Interviewer: Let's start with the surface. Which part of the target, the rubrerythrin diiron-binding domain-containing protein from candidate division WOR-3 bacterium, does this nanobody cover? Both chains are numbered straight through from the first residue.
Target: MFTQSEIINIAVAVEESGFEFYKEAEKIAPKELKEVFEFLAKEEIKHKELFEEILRGLKGQEERRINDEDYEQYVKAIGHLAVFKKNELKEKIASLNTPEKIISFAIEMEITSINYYTFLLEVEPEKNRPLLNQIIAEERKHLKTLTGILEKLQK
Starting nanobody: QVQLQESGGGLVQTGGSLRLSCKASGRTSFIQLVAWSRQAPGKQREFVASIDTYDDTTYYSGSVKGRFTVSRDNAKETVYLQMNDLKPEDSAVYYCAATLQYVDPYDLEEYQYWGRGTQVTVSS

A model of the two together, with the target as the first chain:
Amino acid sequence: MFTQSEIINIAVAVEESGFEFYKEAEKIAPKELKEVFEFLAKEEIKHKELFEEILRGLKGQEERRINDEDYEQYVKAIGHLAVFKKNELKEKIASLNTPEKIISFAIEMEITSINYYTFLLEVEPEKNRPLLNQIIAEERKHLKTLTGILEKLQK
Amino acid sequence: QVQLQESGGGLVQTGGSLRLSCKASGRTSFIQLVAWSRQAPGKQREFVASIDTYDDTTYYSGSVKGRFTVSRDNAKETVYLQMNDLKPEDSAVYYCAATLQYVDPYDLEEYQYWGRGTQVTVSS
């Protein structure tokens, strides 16, 4: 059902949603967190651009289809969990009425991204694995930053 | 912005001890890591030690492990470097550094904020 282009386009959308989330979170964040959200937004746009480069490499090529029903259901679930329209993000952030809730949602988004990109390691060509591993490692650093912030907020 | 100020440097004889302090001010609540580095004349800056402010995990270069101890005040505003059994090779300007993002604790290039340094001189 899914082509390689379709699977990578979901990764682009996940990164775009993360970028937009961090940009909106930055606007309403306490001063001490604005720099952190600004950095994380820049990281998300960097990752989006890396996935877009993979898409450009697929252009004009015959693509294999992933015809695994469990993978299809998984990819659909990720799209629902991690991809947001702009208006959805603004409403979501407005409902996250404390820094703790904003950070907790950011943690969920990073975990979801790591989960999806780990799945991409299973289905992507070997040539893309070094890039995917780099992105996953960077997302894990983001997760550690966010969990450290959450613990300090809860004390 | 985070501002860092080192203190406690000075002249000490071989085998002596010094304790350096790094006091942070400004937007300090979410500092993730603090590192000590040093730079001798004509040499590149080198990693000495760091501490994770989340769980107090410490990291050391091989050249100082067992002699130096990095620690943090419970009040969270000051990081210390206890330097024991000092050698002439330890002579340098010591800098503290901090970052708001988790980075590789050993990678000084990733630290965002830097102090102005304090001189340590170990005489023969």

Designer: The modelled site is a face built from helices. Its middle is greasy, with Leu33, Val36, Phe39 and Leu40, and Ile149 and Leu153 add to it from another stretch of the chain. Around these sit charged residues: Glu32, Glu35 and Glu43, and the lysines Lys31, Lys141, Lys144 and Lys152. So a binder here meets oily patches and charges of both signs. Everything we discuss, structures and outcomes alike, is computed by a prediction model; no experiment has confirmed any of it.

Interviewer: Round 1 changes the starting design with F30L/Y102F, one mutation in CDR1 and one in CDR3. Give a verdict: tighter, looser, or same binding?

Designer: Looser, by prediction, so the starting design stays the running best. Phe30 becomes a smaller, non-aromatic leucine, and Tyr102 loses its hydroxyl. The model can't place the binder reliably before or after, so there are no contacts to explain the drop or divide the blame.

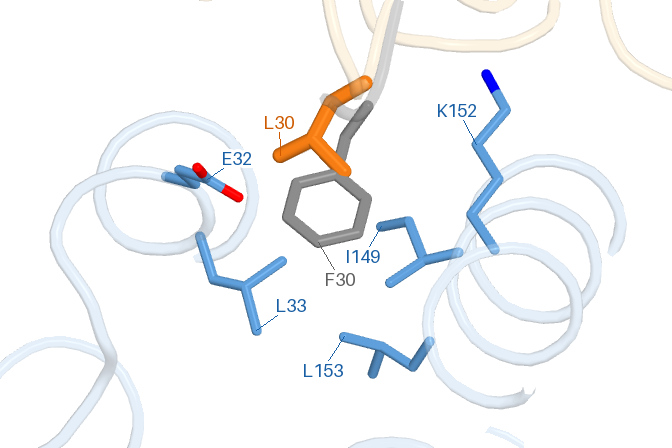
F30L, with the old side chain in gray, the new one in orange, and the target's Glu32, Leu33, Ile149, Lys152 and Leu153 in blue. Only one of the repeated predictions is pictured each time, with dashes for its possible hydrogen bonds; some don't hold up in repeat predictions, and the text doesn't count them.

Interviewer: Round 2 goes back to the starting design and makes Q101L in CDR3. What's its effect on binding to the target?

Designer: Positive, and the predicted gain is large. Q101L becomes the running best. Gln101 has no dependable placement, whereas Leu101 rests against the target's Phe39 and Leu40. The likely reason is that an oily side chain suits this greasy patch better than a polar amide does.

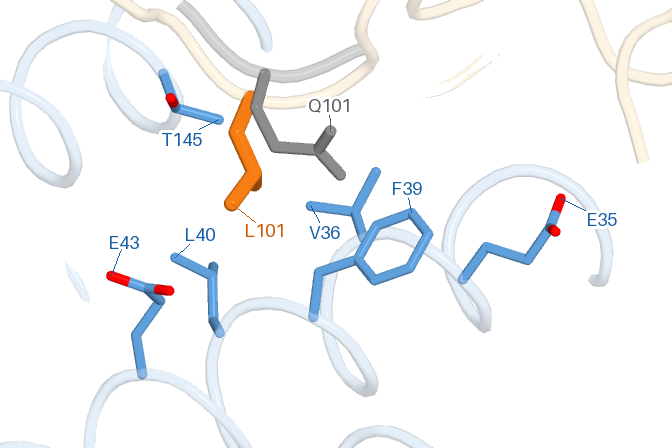
Q101L beside the target's Glu35, Val36, Phe39, Leu40, Glu43 and Thr145.

Interviewer: Round 3 adds Q32E/Y113L, in CDR1 and CDR3. Does the pair reduce the binder's affinity for the target?

Designer: Yes, it's predicted to reduce it greatly, and the running best stands. In that design, the Gln32 side chain hydrogen-bonds to the backbone of the target's Thr145 and lies against that residue, while Tyr113 hydrogen-bonds to Glu35. The variant has no reliable placement. Leucine can't replace the tyrosine's hydrogen bond, which may contribute, but the two mutations can't be separated.

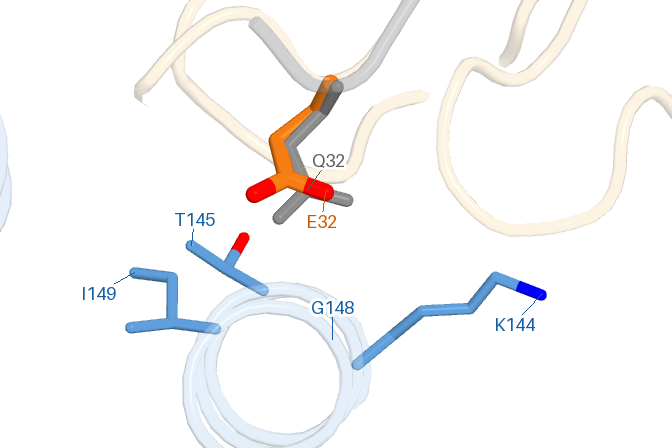
Q32E, laid onto the earlier design's pose, near the target's Lys144, Thr145, Gly148 and Ile149.

Interviewer: Round 4 tries Q112R alone in CDR3. Would it make the binder better?

Designer: Probably not; it looks worse in the prediction, and the running best is unchanged. Gln112 sits against the target's Phe39. Arg112 turns to Glu35 instead and forms a salt bridge. Elsewhere, Thr53 gains a hydrogen bond to Lys152, and Leu101 picks up Val36 but gives up Leu40. The backbone hydrogen bond from the binder's Gln1 to Glu35 also goes. My inference is that the new charge pairing doesn't repay the lost contacts.

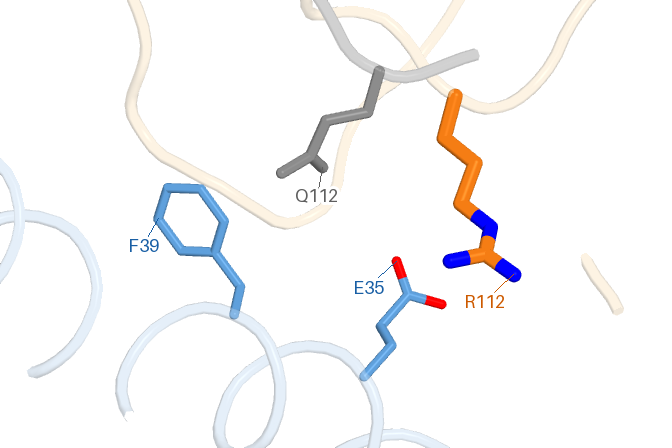
Q112R beside the target's Glu35 and Phe39.

Interviewer: Round 5 is Y102R/D104I, both in CDR3. Is binding impaired?

Designer: Yes, badly impaired, according to the model, so neither mutation is kept. Tyr102 lies across the target's Lys141 and Lys144, and its backbone hydrogen-bonds to Thr145. Asp104 only grazes Lys141. With both changed, the pose is no longer dependable. Arginine brings positive charge towards two lysines, and isoleucine removes a nearby negative one, so repulsion is a plausible cause.

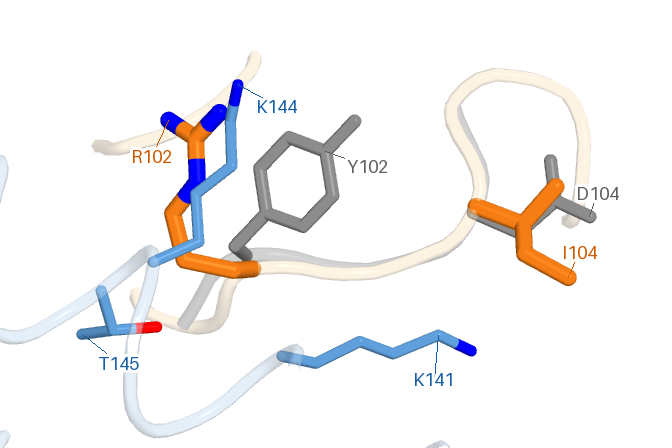
Y102R/D104I, laid onto the earlier design's pose, near the target's Lys141, Lys144 and Thr145.

Interviewer: Round 6 combines D55G in CDR2 with D104E in CDR3. Give a verdict: tighter, looser, or same binding?

Designer: About the same, by prediction, and the running best isn't replaced. Asp55 has only a light touch on the target's Lys144, and Gly55 has no steady contact. Glu104 does more than Asp104 did: it lies along Lys141 and forms a salt bridge with it. But the binder's Asp52 loses its own salt bridge with Lys144. One charge pair gained and one lost may roughly cancel.

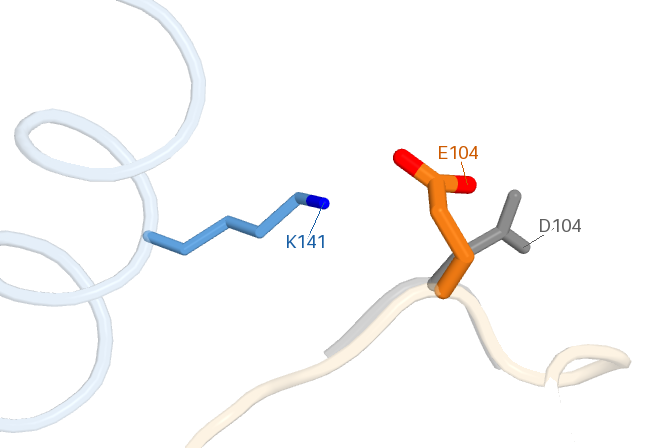
D104E beside the target's Lys141.

Interviewer: Round 7 pairs Y54F in CDR2 with L101G in CDR3. What's the effect on binding?

Designer: Negative, and the predicted loss is large. The running best keeps Tyr54 and Leu101. There, Tyr54 rests on the target's Gly148 and Glu151 and hydrogen-bonds to Glu151, while Leu101 covers Phe39 and Leu40. The variant can't be placed with confidence. Glycine has no side chain to cover the greasy patch, a likely part of the problem, though Y54F isn't tested separately here.

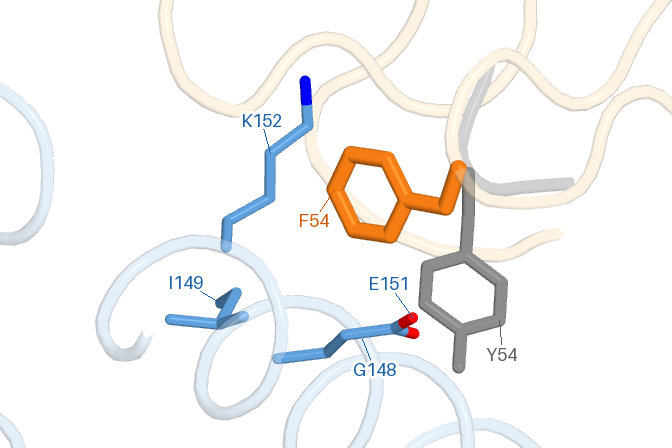
Y54F near the target's Gly148, Ile149, Glu151 and Lys152.

Interviewer: Round 8 brings in two large aromatics, D55W in CDR2 and V103Y in CDR3. Does the pair reduce affinity for the target?

Designer: Yes, the model expects a large reduction, and the running best holds. Both original residues are marginal: Asp55 brushes the target's Lys144, and Val103 brushes Lys141. The variant has no trustworthy pose. The extra bulk may be hard to fit, but such slight starting contacts don't explain so big a drop.

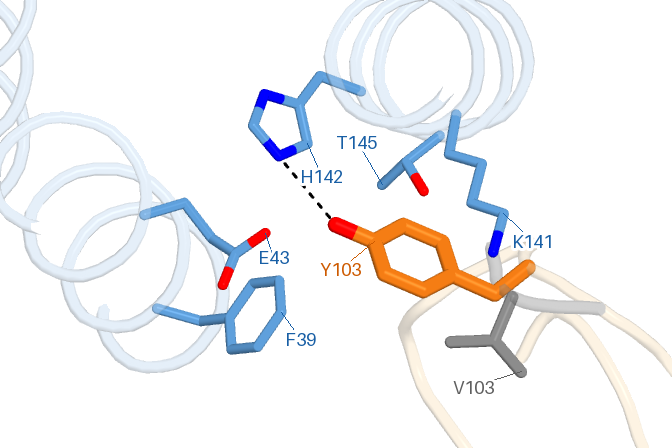
V103Y near the target's Phe39, Glu43, Lys141, His142 and Thr145.

Interviewer: Round 9 changes two neighbours in CDR3, L100D/L101M. Would that make the binder better?

Designer: Probably not; it looks far worse in the prediction, and both leucines stay. Leu100 nestles against the target's Glu35, Val36 and Phe39, next to Leu101 on Phe39 and Leu40. The variant loses any reliable placement. Aspartate puts a negative charge among oily residues and beside a glutamate, which is probably unfavorable. Methionine is still oily, but its share is unknown.

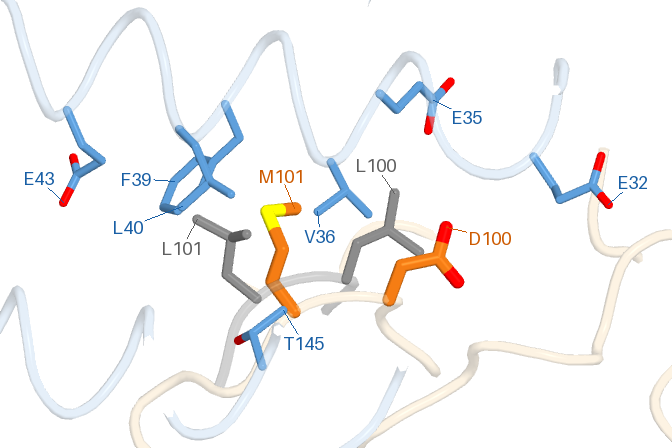
L100D/L101M near the target's Glu32, Glu35, Val36, Phe39, Leu40, Glu43 and Thr145.

Interviewer: Round 10 keeps position 100 oily, with I31T in CDR1 and L100F in CDR3. Is binding impaired?

Designer: Yes, severely, by prediction, and the running best is unchanged. Ile31 makes only slight contact with the target's Lys152, while Leu100 has the fuller contact with Glu35, Val36 and Phe39. The variant's pose can't be relied on. A phenylalanine may be too large for the space the leucine fills, but I31T could also contribute.

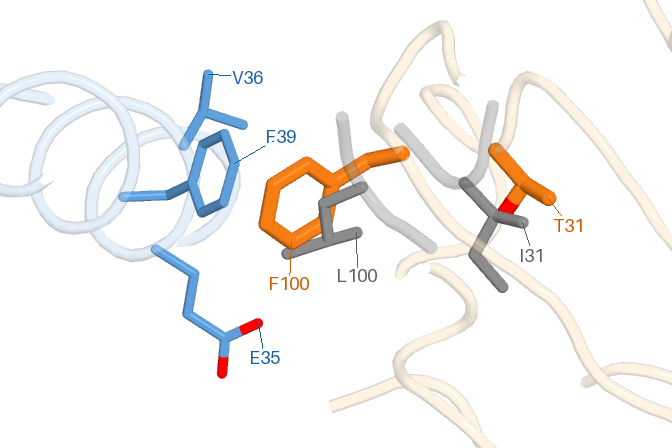
I31T/L100F near the target's Glu35, Val36 and Phe39.

Interviewer: Round 11 is a single CDR1 mutation, Q32D. Tighter, looser, or same binding?

Designer: Much looser, the model predicts, so Gln32 stays. Its side chain hydrogen-bonds to the backbone of the target's Thr145 and rests against that residue. With Asp32, no dependable pose remains. Aspartate is shorter and charged, so it may be a poor stand-in for the neutral amide.

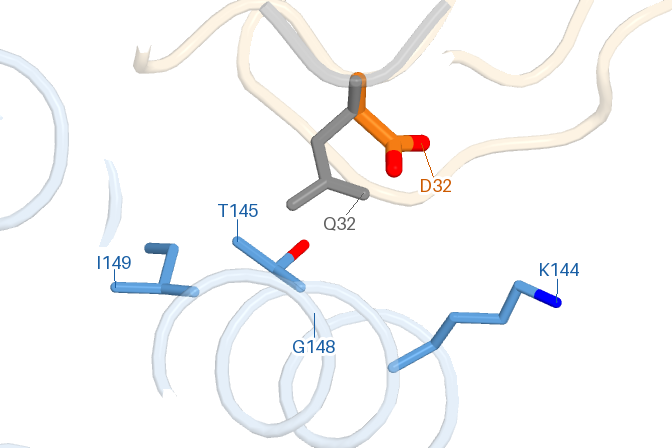
Q32D, laid onto the earlier design's pose, near the target's Lys144, Thr145, Gly148 and Ile149.

Interviewer: Round 12 makes S29R in CDR1 and Y54F in CDR2. What's the effect?

Designer: Positive, a plain predicted gain. The running best now carries Q101L, S29R and Y54F. Ser29 gives up a backbone hydrogen bond to the target's Lys152, and Arg29 lightly touches Glu32, Lys152 and Leu153. Phe54 loses tyrosine's hydrogen bond to Glu151 but settles on Gly148, Ile149 and Lys152. Asp52's salt bridge with Lys144 disappears. The added oily contact with Ile149 may help, though neither mutation can claim the credit alone.

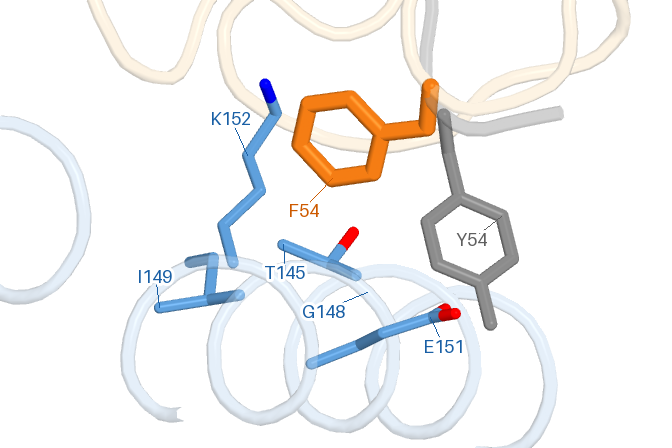
Y54F near the target's Thr145, Gly148, Ile149, Glu151 and Lys152.

Interviewer: Round 13 tests F30L by itself in CDR1, on that new design. Does it reduce affinity?

Designer: Yes, by a large margin in the prediction, and Phe30 is retained. It covers the target's Glu32, Leu33, Ile149, Lys152 and Leu153. Leu30 keeps Glu32, Leu33 and Lys152 but loses the other two, and the binder's Phe54 also comes away from Ile149. Leucine is probably too small to cover the same area.

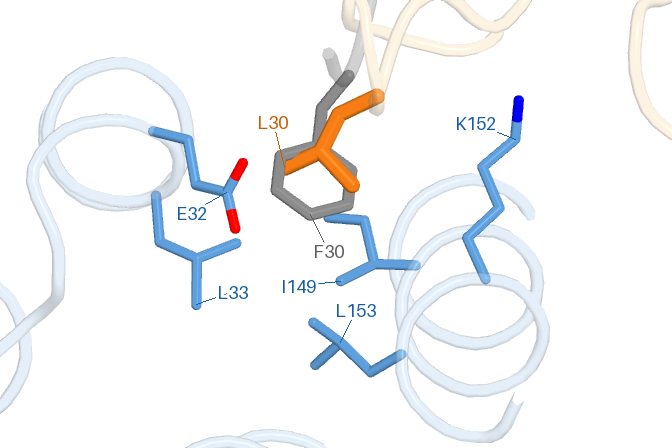
F30L beside the target's Glu32, Leu33, Ile149, Lys152 and Leu153.

Interviewer: Round 14 shrinks two aromatics, with F54L in CDR2 and Y102T in CDR3. Would that make the binder better?

Designer: Probably not; it looks far worse by prediction, and the running best remains. Phe54 sits on the target's Gly148, Ile149 and Lys152, but Leu54 meets only Glu151. Thr102 keeps Tyr102's backbone hydrogen bond to Thr145 and its contact with Lys144, and touches Thr145, but loses Lys141. Leu100 also leaves Phe39, and Leu101 leaves Leu40. Lost aromatic surface is a reasonable explanation, shared between the two mutations.

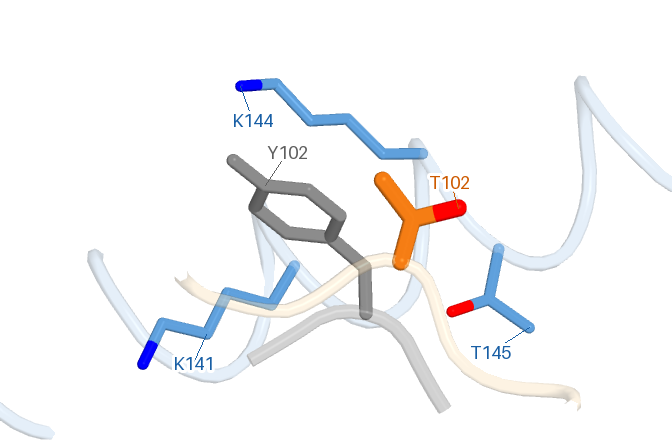
Y102T beside the target's Lys141, Lys144 and Thr145.

Interviewer: Round 15 places a charge in CDR3 with V103D. Is binding impaired?

Designer: Yes, it's predicted to be impaired, and Val103 stays. Val103 has only a faint contact with the target's Lys141. Asp103 does much more: it reaches Phe39, forms a salt bridge with Lys46, and hydrogen-bonds to His142 and, through its backbone, to Lys141. But it also sits near Glu43 and Glu138, and repulsion from these may outweigh the gains. Elsewhere, Phe54 loses Ile149 and Gln1 loses its backbone hydrogen bond to Glu35.

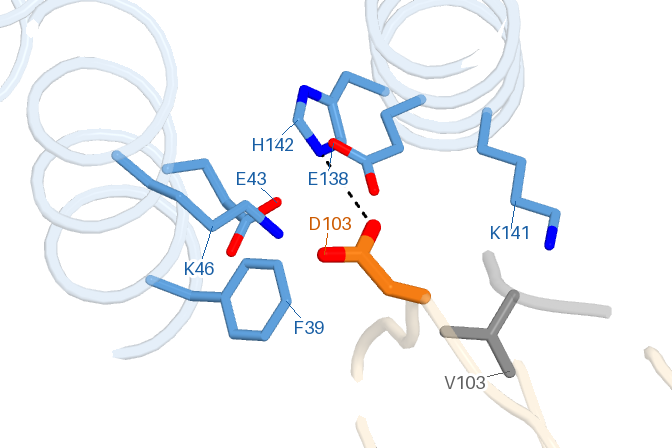
V103D near the target's Phe39, Glu43, Lys46, Glu138, Lys141 and His142.

Interviewer: Round 16 is L33F in CDR1. Give a verdict: tighter, looser, or same binding?

Designer: Tighter, a plain gain by prediction, so L33F joins the running best. Neither Leu33 nor Phe33 of the binder has steady contact with the target. Elsewhere, Arg29 gains a backbone hydrogen bond to Lys152 and Tyr102 now touches Thr145, while Phe54 loses Ile149. Any benefit is probably indirect, and the contacts don't show how it arises.

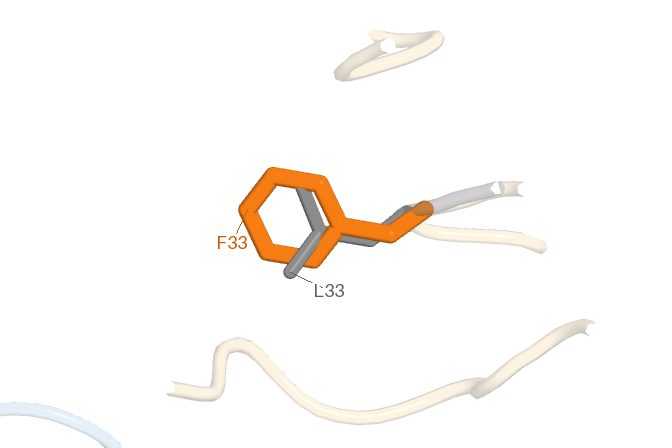
L33F in the binder, with no target residue close enough to be drawn.

Interviewer: Round 17 combines Q32V in CDR1 with Y102G in CDR3. What's the effect?

Designer: Negative, with a large predicted loss, so neither is adopted. Gln32 now has only a slight contact with the target's Thr145, but Tyr102 lies over Lys141, Lys144 and Thr145 and hydrogen-bonds to Thr145 through its backbone. The variant has no reliable pose. Glycine removes the whole tyrosine side chain, a likely contributor, though Q32V isn't isolated.

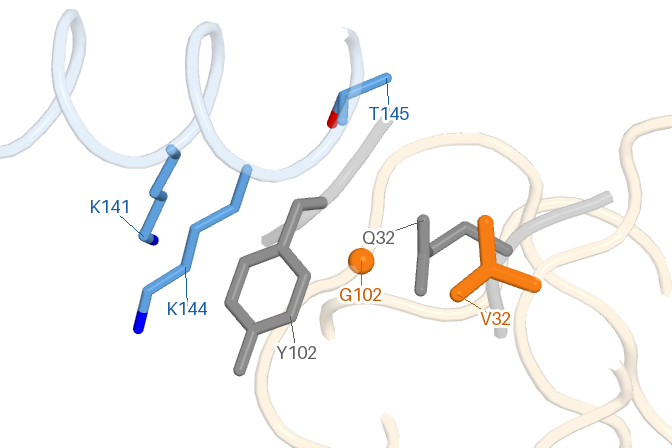
Q32V/Y102G near the target's Lys141, Lys144 and Thr145.

Interviewer: So which design ends up best overall?

Designer: The one from round 16, carrying S29R, L33F, Y54F and Q101L. It's predicted to be far better than the start, with moderate confidence in its interface.
Final nanobody: QVQLQESGGGLVQTGGSLRLSCKASGRTRFIQFVAWSRQAPGKQREFVASIDTFDDTTYYSGSVKGRFTVSRDNAKETVYLQMNDLKPEDSAVYYCAATLLYVDPYDLEEYQYWGRGTQVTVSS

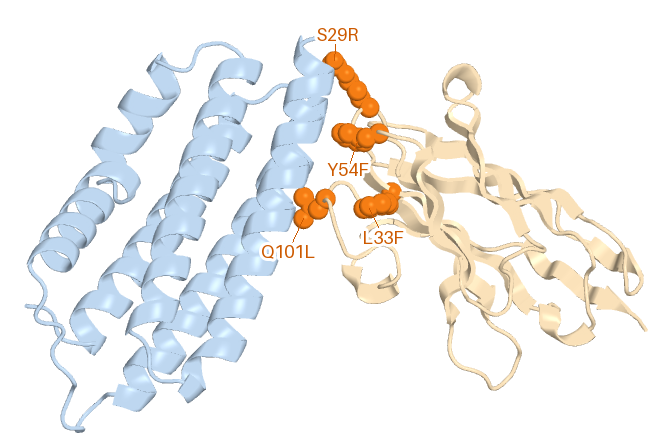
The whole final complex, with the target in pale blue, the binder in pale orange, and the side chains that differ from the start as orange spheres.

Interviewer: What does this target want from a binder?

Designer: The predictions favor oily side chains over its greasy patches. Leucine at 101, against Phe39 and Leu40, has the clearest support, since Q101L was tested alone. Leucine at 100 also looks right, though its replacements always came with a partner. Phenylalanine at 30 is well supported, because leucine alone costs a lot. An aromatic at 54 is favored over leucine, with less certainty.

At 102, tyrosine over the lysines outlasts phenylalanine, arginine, threonine and glycine, but always in paired tests. Glutamine is the safer choice at 32, where aspartate alone does badly, and at 112, where arginine gains a salt bridge yet looks worse. Phenylalanine at 33 helps without touching the target.

The predictions advise against trimming the aromatics or trusting a new charge just because it finds a partner: Asp103 finds one, but also two glutamates.